Varying a nanobody against an Ignavibacteriales T9SS domain protein

The starting design is a nanobody that rests all three of its binding loops against the T9SS C-terminal target domain-containing protein of an Ignavibacteriales bacterium. Every structure here is a computer model, and every effect on binding is predicted from those models, not measured.

Target sequence: MAEKFGKYSYRLKQIDHDGSFKYSNEIEVLIQPGKFSLEQNYPNPFNPSTKISWQSPVRSWQTLKVYDVLGNEVATLLNEEKEAGSYEVEFQSAARLPDGQVGNRQLASGVYIYRLQVYPANSEVGSFTDTKKMILLR

Starting nanobody: QVQLVESGGGLVQAGGSLRLSCAASRSDYRLGPAGWYRQAPGKQRELVADISRSGRTDYADSVKGRFTIARDNAKNTAYLQMNSLKPEDTAVYYCNAILAGGEPEYLWGQGTQVTVSS

Predicted starting complex, target first:
Amino acid sequence: MAEKFGKYSYRLKQIDHDGSFKYSNEIEVLIQPGKFSLEQNYPNPFNPSTKISWQSPVRSWQTLKVYDVLGNEVATLLNEEKEAGSYEVEFQSAARLPDGQVGNRQLASGVYIYRLQVYPANSEVGSFTDTKKMILLR
Amino acid sequence: QVQLVESGGGLVQAGGSLRLSCAASRSDYRLGPAGWYRQAPGKQRELVADISRSGRTDYADSVKGRFTIARDNAKNTAYLQMNSLKPEDTAVYYCNAILAGGEPEYLWGQGTQVTVSS
């Protein structure tokens, strides 16, 4: 089952009696998901990277964070507003140190938890939260 | 401890204008999607206008063409320009927004009274 969400551009072709024609201006059509979902990452297990995919049916502020099994946040992959749609990000097991220090911060092999939180712009719609586990095998 | 701070309400004659402001109280929070709601005595709260962080707007039919919502992301502030005010616009106006520091949260302002005299 493949759902093709996103923006699509269309234009009309107006054909006259003599066979001549002209195009209208382009219009955009958005095809949006009907539900919230957080998908299992792929590949899983992974080394050194994996993709995490999700969907939101509404414009919303979205966070996607990664935690170790002790509950420590090890990464923030997303913290911003997004339109309704389908999204993915890549998670890397190795990253440069944040303060410009020389070296790499690397995660150990093990189980990690990623959590999606979706806050619709209209607070009356209700938020969505889901979590999944992923396995890093170095 | 972060708050939404509303200002700009008051008393105005019909046909007049007011500009409401809604700002985050701390600079380390980003103002996300924001909107104004209003509630007149004895009525349910209703959406007046909203604006996405990118500037996409939507309006209630009753205010289209008279009200304009805008934002200044550098100042973490949203604005509602209310023109051609009518007595039926009289209500308490509330700002509602997402404020995003590390964890986003929904917040409501305290409400500001708008009174339009006939």

Residues are numbered sequentially along each chain, not by an antibody scheme. In CDR3, Ile98 and Pro104 lie against the target's Trp61 and Tyr119, two aromatic strand residues. Binder Tyr106 touches target Tyr119, Pro120 and Ser123 and hydrogen bonds to the Pro120 backbone. CDR1 and CDR2 also reach Trp61, along with a charged patch formed by the target's Arg59, Glu81 and Glu83. Each step mutates the running best, initially this design, and is compared with it.

Step 1, Ile98→Arg + Tyr106→His, is strongly disfavored by the calculation. The variant cannot be placed reliably on the target, so its contacts are unknown. Arginine would bring a charge where isoleucine offered hydrocarbon to the target's Trp61 and Tyr119, and histidine may be too short to reach the Pro120 backbone. Either mutation could be responsible.

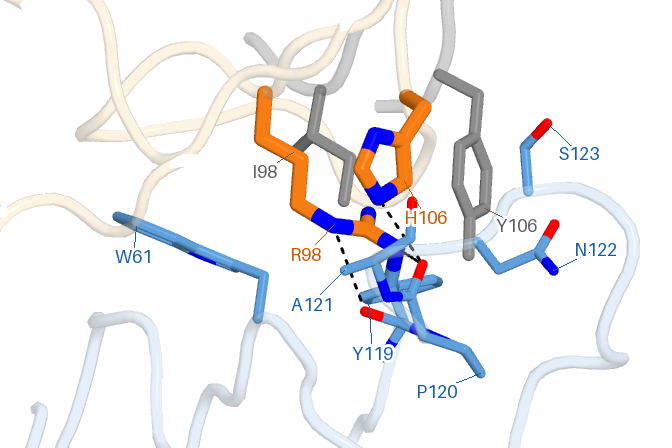
Ile98→Arg + Tyr106→His near target Trp61, Tyr119 and Pro120, with old side chains in gray, new ones in orange and target residues in blue. Each close-up shows one of several predicted models, with close polar atoms joined by dashes; only those that persist from model to model count as bonds in the text.

Step 2, Gly32→Leu + Tyr106→Glu, is expected to hurt badly. Again no dependable binding geometry emerges. Binder Gly32 only grazes target Trp61, but that need not mean there is room for leucine. Glutamate, meanwhile, puts a negative charge in place of the ring that lay against target Tyr119.

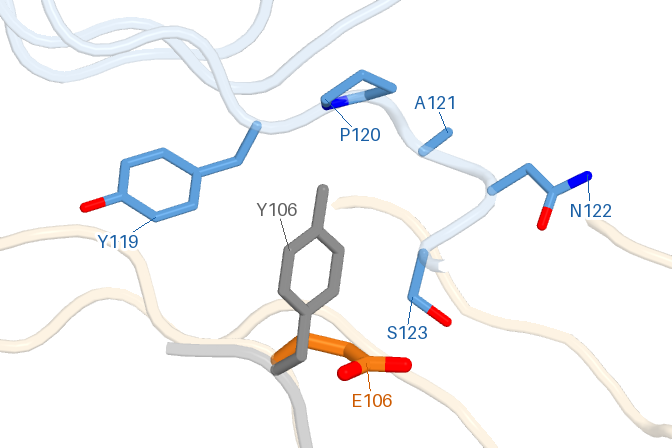
Tyr106→Glu, overlaid on the earlier pose, beside target Tyr119, Pro120 and Ser123.

Step 3 makes Ser52→Tyr + Tyr106→Phe, which is predicted to be very harmful. The model is unsure where this variant sits. Phenylalanine keeps the ring but lacks the hydroxyl for bonding to target Pro120, while tyrosine adds bulk where a small serine touched target Arg59.

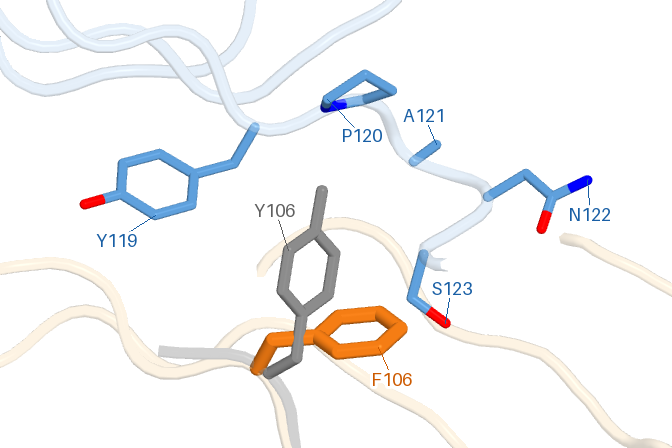
Tyr106→Phe, overlaid on the earlier pose, near target Tyr119 and Pro120.

In step 4, Arg53→Ser + Pro104→Ile, the calculation heavily disfavors the variant and finds no trustworthy placement. Binder Arg53 had leaned on target Trp61, and Pro104 on Trp61, Thr63 and Tyr119. Isoleucine is also nonpolar, but it cannot restrain the backbone as proline does, which may matter for the shape of CDR3.

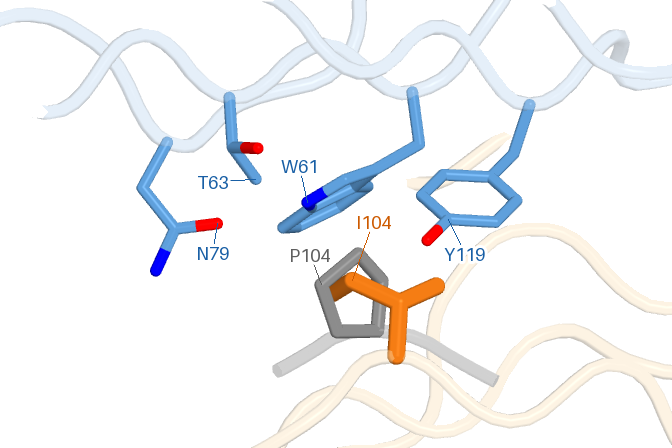
Pro104→Ile among target Trp61, Thr63, Asn79 and Tyr119.

Step 5, Pro33→His + Arg53→Thr, is predicted to be helpful and becomes the running best. Threonine gives up arginine's contact with target Trp61 but keeps the backbone hydrogen bond to Glu81, adding close contact and a side-chain hydrogen bond to that glutamate. Binder His33 touches target Ala121 but loses proline's contact with Glu81. A short hydroxyl side chain suits a nearby carboxylate, making threonine a plausible source of the gain, though the mutations are not separated.

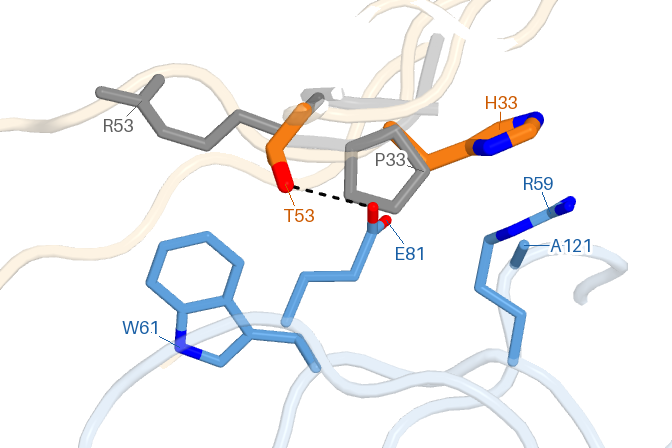
Pro33→His + Arg53→Thr with target Arg59, Trp61, Glu81 and Ala121.

Step 6, Arg30→Gly + Thr53→Tyr, is expected to hurt. Glycine loses both arginine's contact with target Trp61 and its hydrogen bond to the Asn79 backbone. Tyrosine reaches target Trp61 and retains the backbone bond to Glu81, but not the side-chain bond. A new backbone hydrogen bond from binder Pro104 to target Tyr119 apparently fails to compensate.

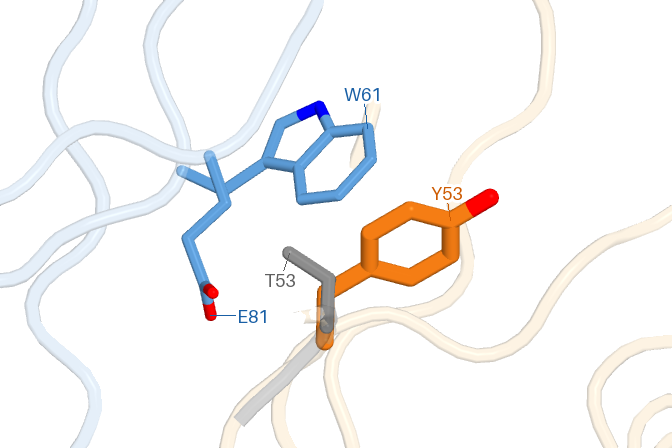
Thr53→Tyr beside target Trp61 and Glu81.

Step 7 pairs Pro104→Val + Tyr106→Leu and is strongly disfavored by the calculation. No reliable complex results. Both original residues touched target Tyr119 and both replacements are hydrophobic, suggesting that this surface needs a particular shape or hydrogen bond as well as nonpolar cover.

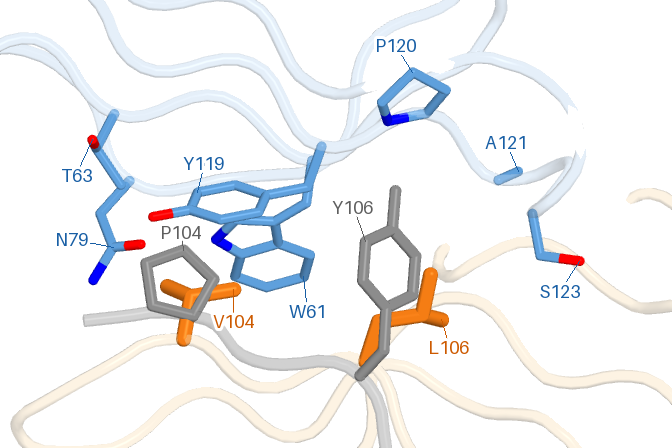
Pro104→Val + Tyr106→Leu near target Trp61, Thr63, Tyr119 and Pro120.

Step 8, His33→Pro + Ala34→Met, is favored by the calculation and is carried forward along with Thr53. The restored proline touches target Glu81 again as well as Ala121. Methionine, like the alanine before it, makes no lasting target contact, so any contribution is probably indirect. Elsewhere, the binder's framework Tyr37 gains hydrogen bonds to the backbones of target Ala121 and Ser123 and rests against Glu124, while binder Arg30 loses its bond to target Asn79.

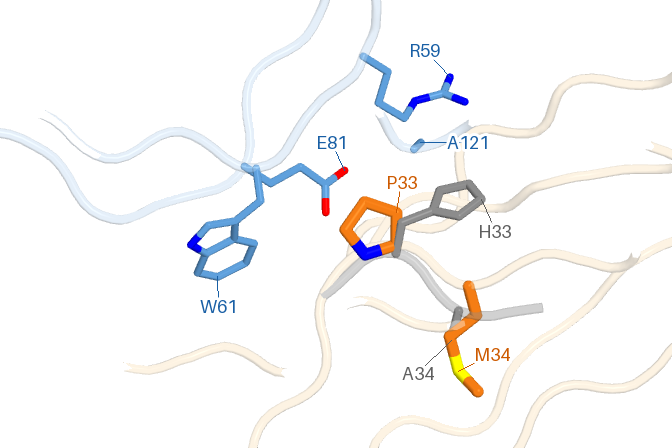
His33→Pro + Ala34→Met with target Arg59, Trp61, Glu81 and Ala121.

Step 9, Ser52→Tyr + Pro104→Met, is predicted to be very harmful. Where serine touched only target Arg59, tyrosine hydrogen bonds to the backbones of Arg59, Ser60 and Ala121. Methionine keeps proline's partners and adds target Gln117. However, binder Asp50 loses a salt bridge to target Arg59, and binder Arg30 and Pro33 leave target Trp61 and Glu81, respectively. The larger side chains may win their contacts by disrupting more useful ones.

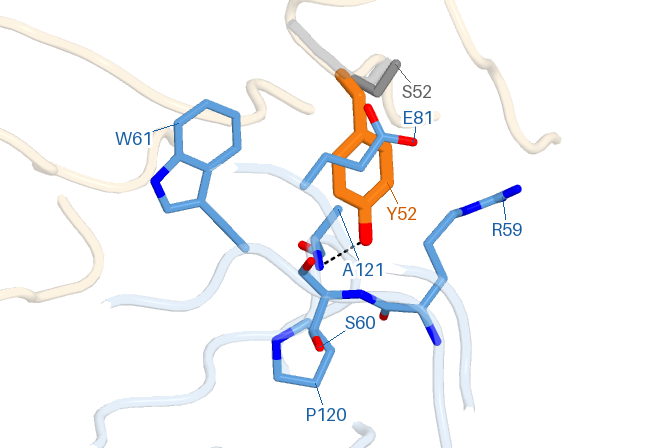
Ser52→Tyr near target Arg59, Ser60, Glu81 and Ala121, with the old binder overlaid on the new pose.

Step 10 introduces Pro33→Tyr + Pro104→Trp, and the calculation strongly disfavors it. Tyrosine spreads onto target Arg59, Ser60 and Trp61, while tryptophan trades contact with target Thr63 for a hydrogen bond to Asn79. CDR2 seems to pay for the added bulk: Ser52 no longer touches target Arg59, Asp58 loses its salt bridge to that arginine, and Arg56 no longer lies snugly against target Glu83.

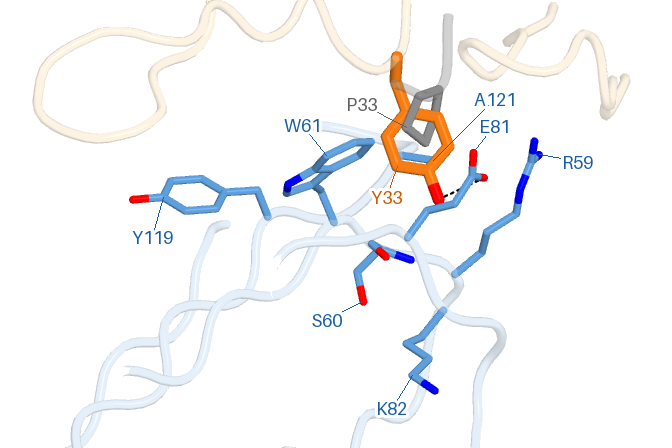
Pro33→Tyr among target Arg59, Ser60, Trp61, Glu81 and Ala121.

Step 11, Ser52→Asn + Arg56→Tyr, is expected to hurt considerably. Tyrosine removes a positive charge from beside target Arg59 and rests against that residue, but sacrifices the salt bridge to Glu83. Asparagine hydrogen bonds to target Glu81, while binder Thr53 loses all its contacts there. The new bond may simply displace a better arrangement.

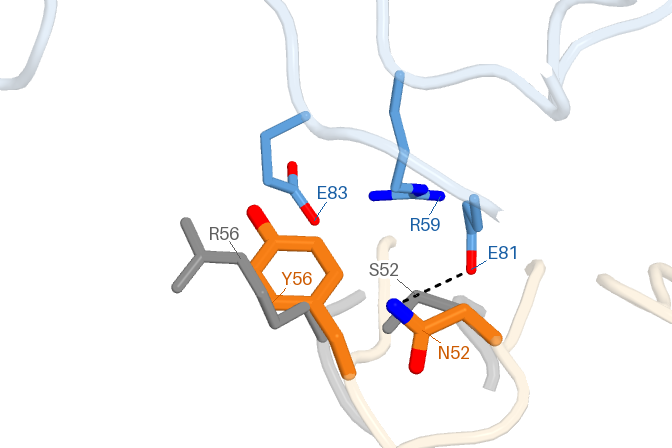
Ser52→Asn + Arg56→Tyr with target Arg59, Glu81 and Glu83.

Step 12, Tyr29→Ile + Gly102→Arg, is expected to help, and both mutations join the running best. Arginine preserves glycine's backbone hydrogen bond to target Lys65 and adds a salt bridge to Glu73. That pairing may outweigh its closeness to the positive Lys65 and the loss of a salt bridge between binder Glu103 and target Arg115. Binder position 29 has no persistent target contact before or after, so the contacts cannot explain its share.

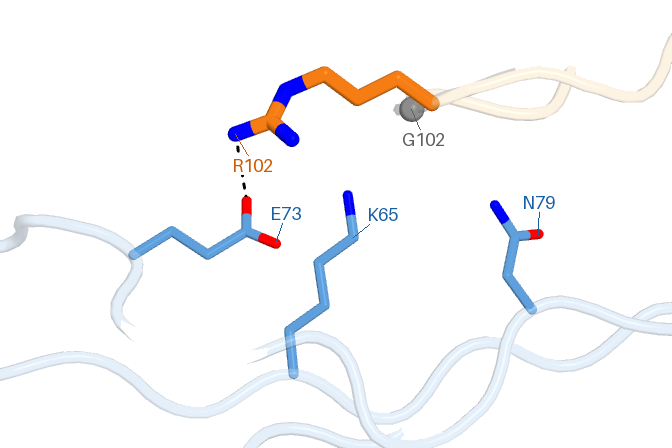
Gly102→Arg near target Lys65, Glu73 and Asn79.

Step 13, Gly32→Ile + Pro104→Leu, is heavily disfavored by the calculation. The variant's placement is uncertain. Isoleucine may crowd the spot where glycine skimmed target Trp61 and Glu81, and leucine may not reproduce proline's compact fit against Trp61, Thr63 and Tyr119.

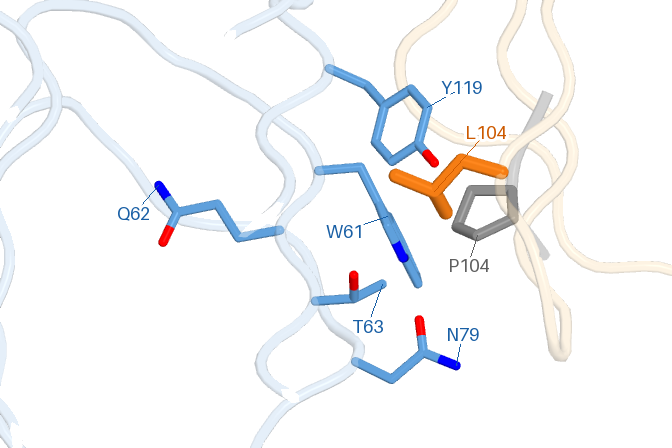
Pro104→Leu, overlaid on the earlier pose, beside target Trp61, Thr63 and Tyr119.

With step 14, Arg56→Val + Tyr106→Phe, the predicted harm is large, and no convincing complex forms. Valine cannot make arginine's salt bridge to target Glu83, and phenylalanine again removes the hydroxyl that can bond to target Pro120. Either polar loss could matter.

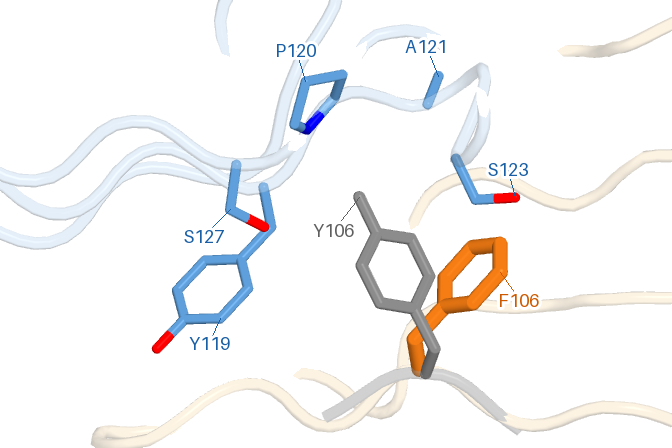
Tyr106→Phe, overlaid on the earlier pose, with target Tyr119, Pro120 and Ser123.

Step 15, Gly32→Leu + Tyr106→Ser, is expected to hurt severely. The model settles on no clear orientation. Serine has a hydroxyl, but probably cannot reach target Pro120 or cover Tyr119, and leucine again adds bulk where glycine had none.

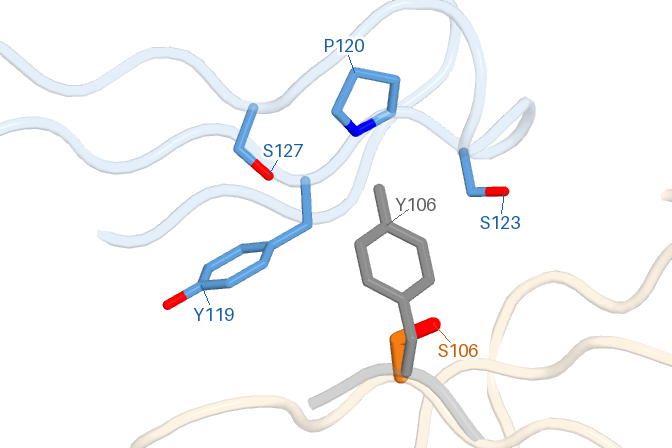
Tyr106→Ser, overlaid on the earlier pose, near target Tyr119, Pro120, Ser123 and Ser127.

The best design overall comes from step 12. It differs from the start by Tyr29→Ile + Ala34→Met + Arg53→Thr + Gly102→Arg, has a confidently modelled interface, and is strongly favored over the start by the calculation.

Its sequence is: QVQLVESGGGLVQAGGSLRLSCAASRSDIRLGPMGWYRQAPGKQRELVADISTSGRTDYADSVKGRFTIARDNAKNTAYLQMNSLKPEDTAVYYCNAILAGREPEYLWGQGTQVTVSS

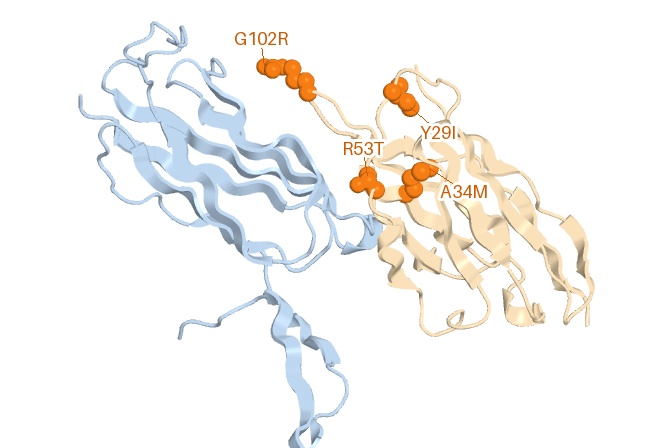
The whole final complex, with the target in pale blue, the binder in pale orange and side chains that differ from the start as orange spheres.

Against this target, the predictions favor a binder that covers Trp61 and Tyr119 with closely fitting nonpolar side chains, here Ile98, Ala100 and Pro104. Beside them, binder Tyr106 supplies both a ring and a hydrogen bond to the target backbone. Every variant replacing Pro104, Tyr106 or Gly32 fares far worse, although each also carries a second mutation.

Around that center, the predictions favor matched polar partners: threonine at binder position 53 for target Glu81, arginines at 56 and 102 for target Glu83 and Glu73, aspartates at 50 and 58 for target Arg59, and glutamate at 103 for target Lys65. They argue against placing charges on the aromatic patch, and against bulky replacements at binder positions 32, 52 and 104, even where these add contacts.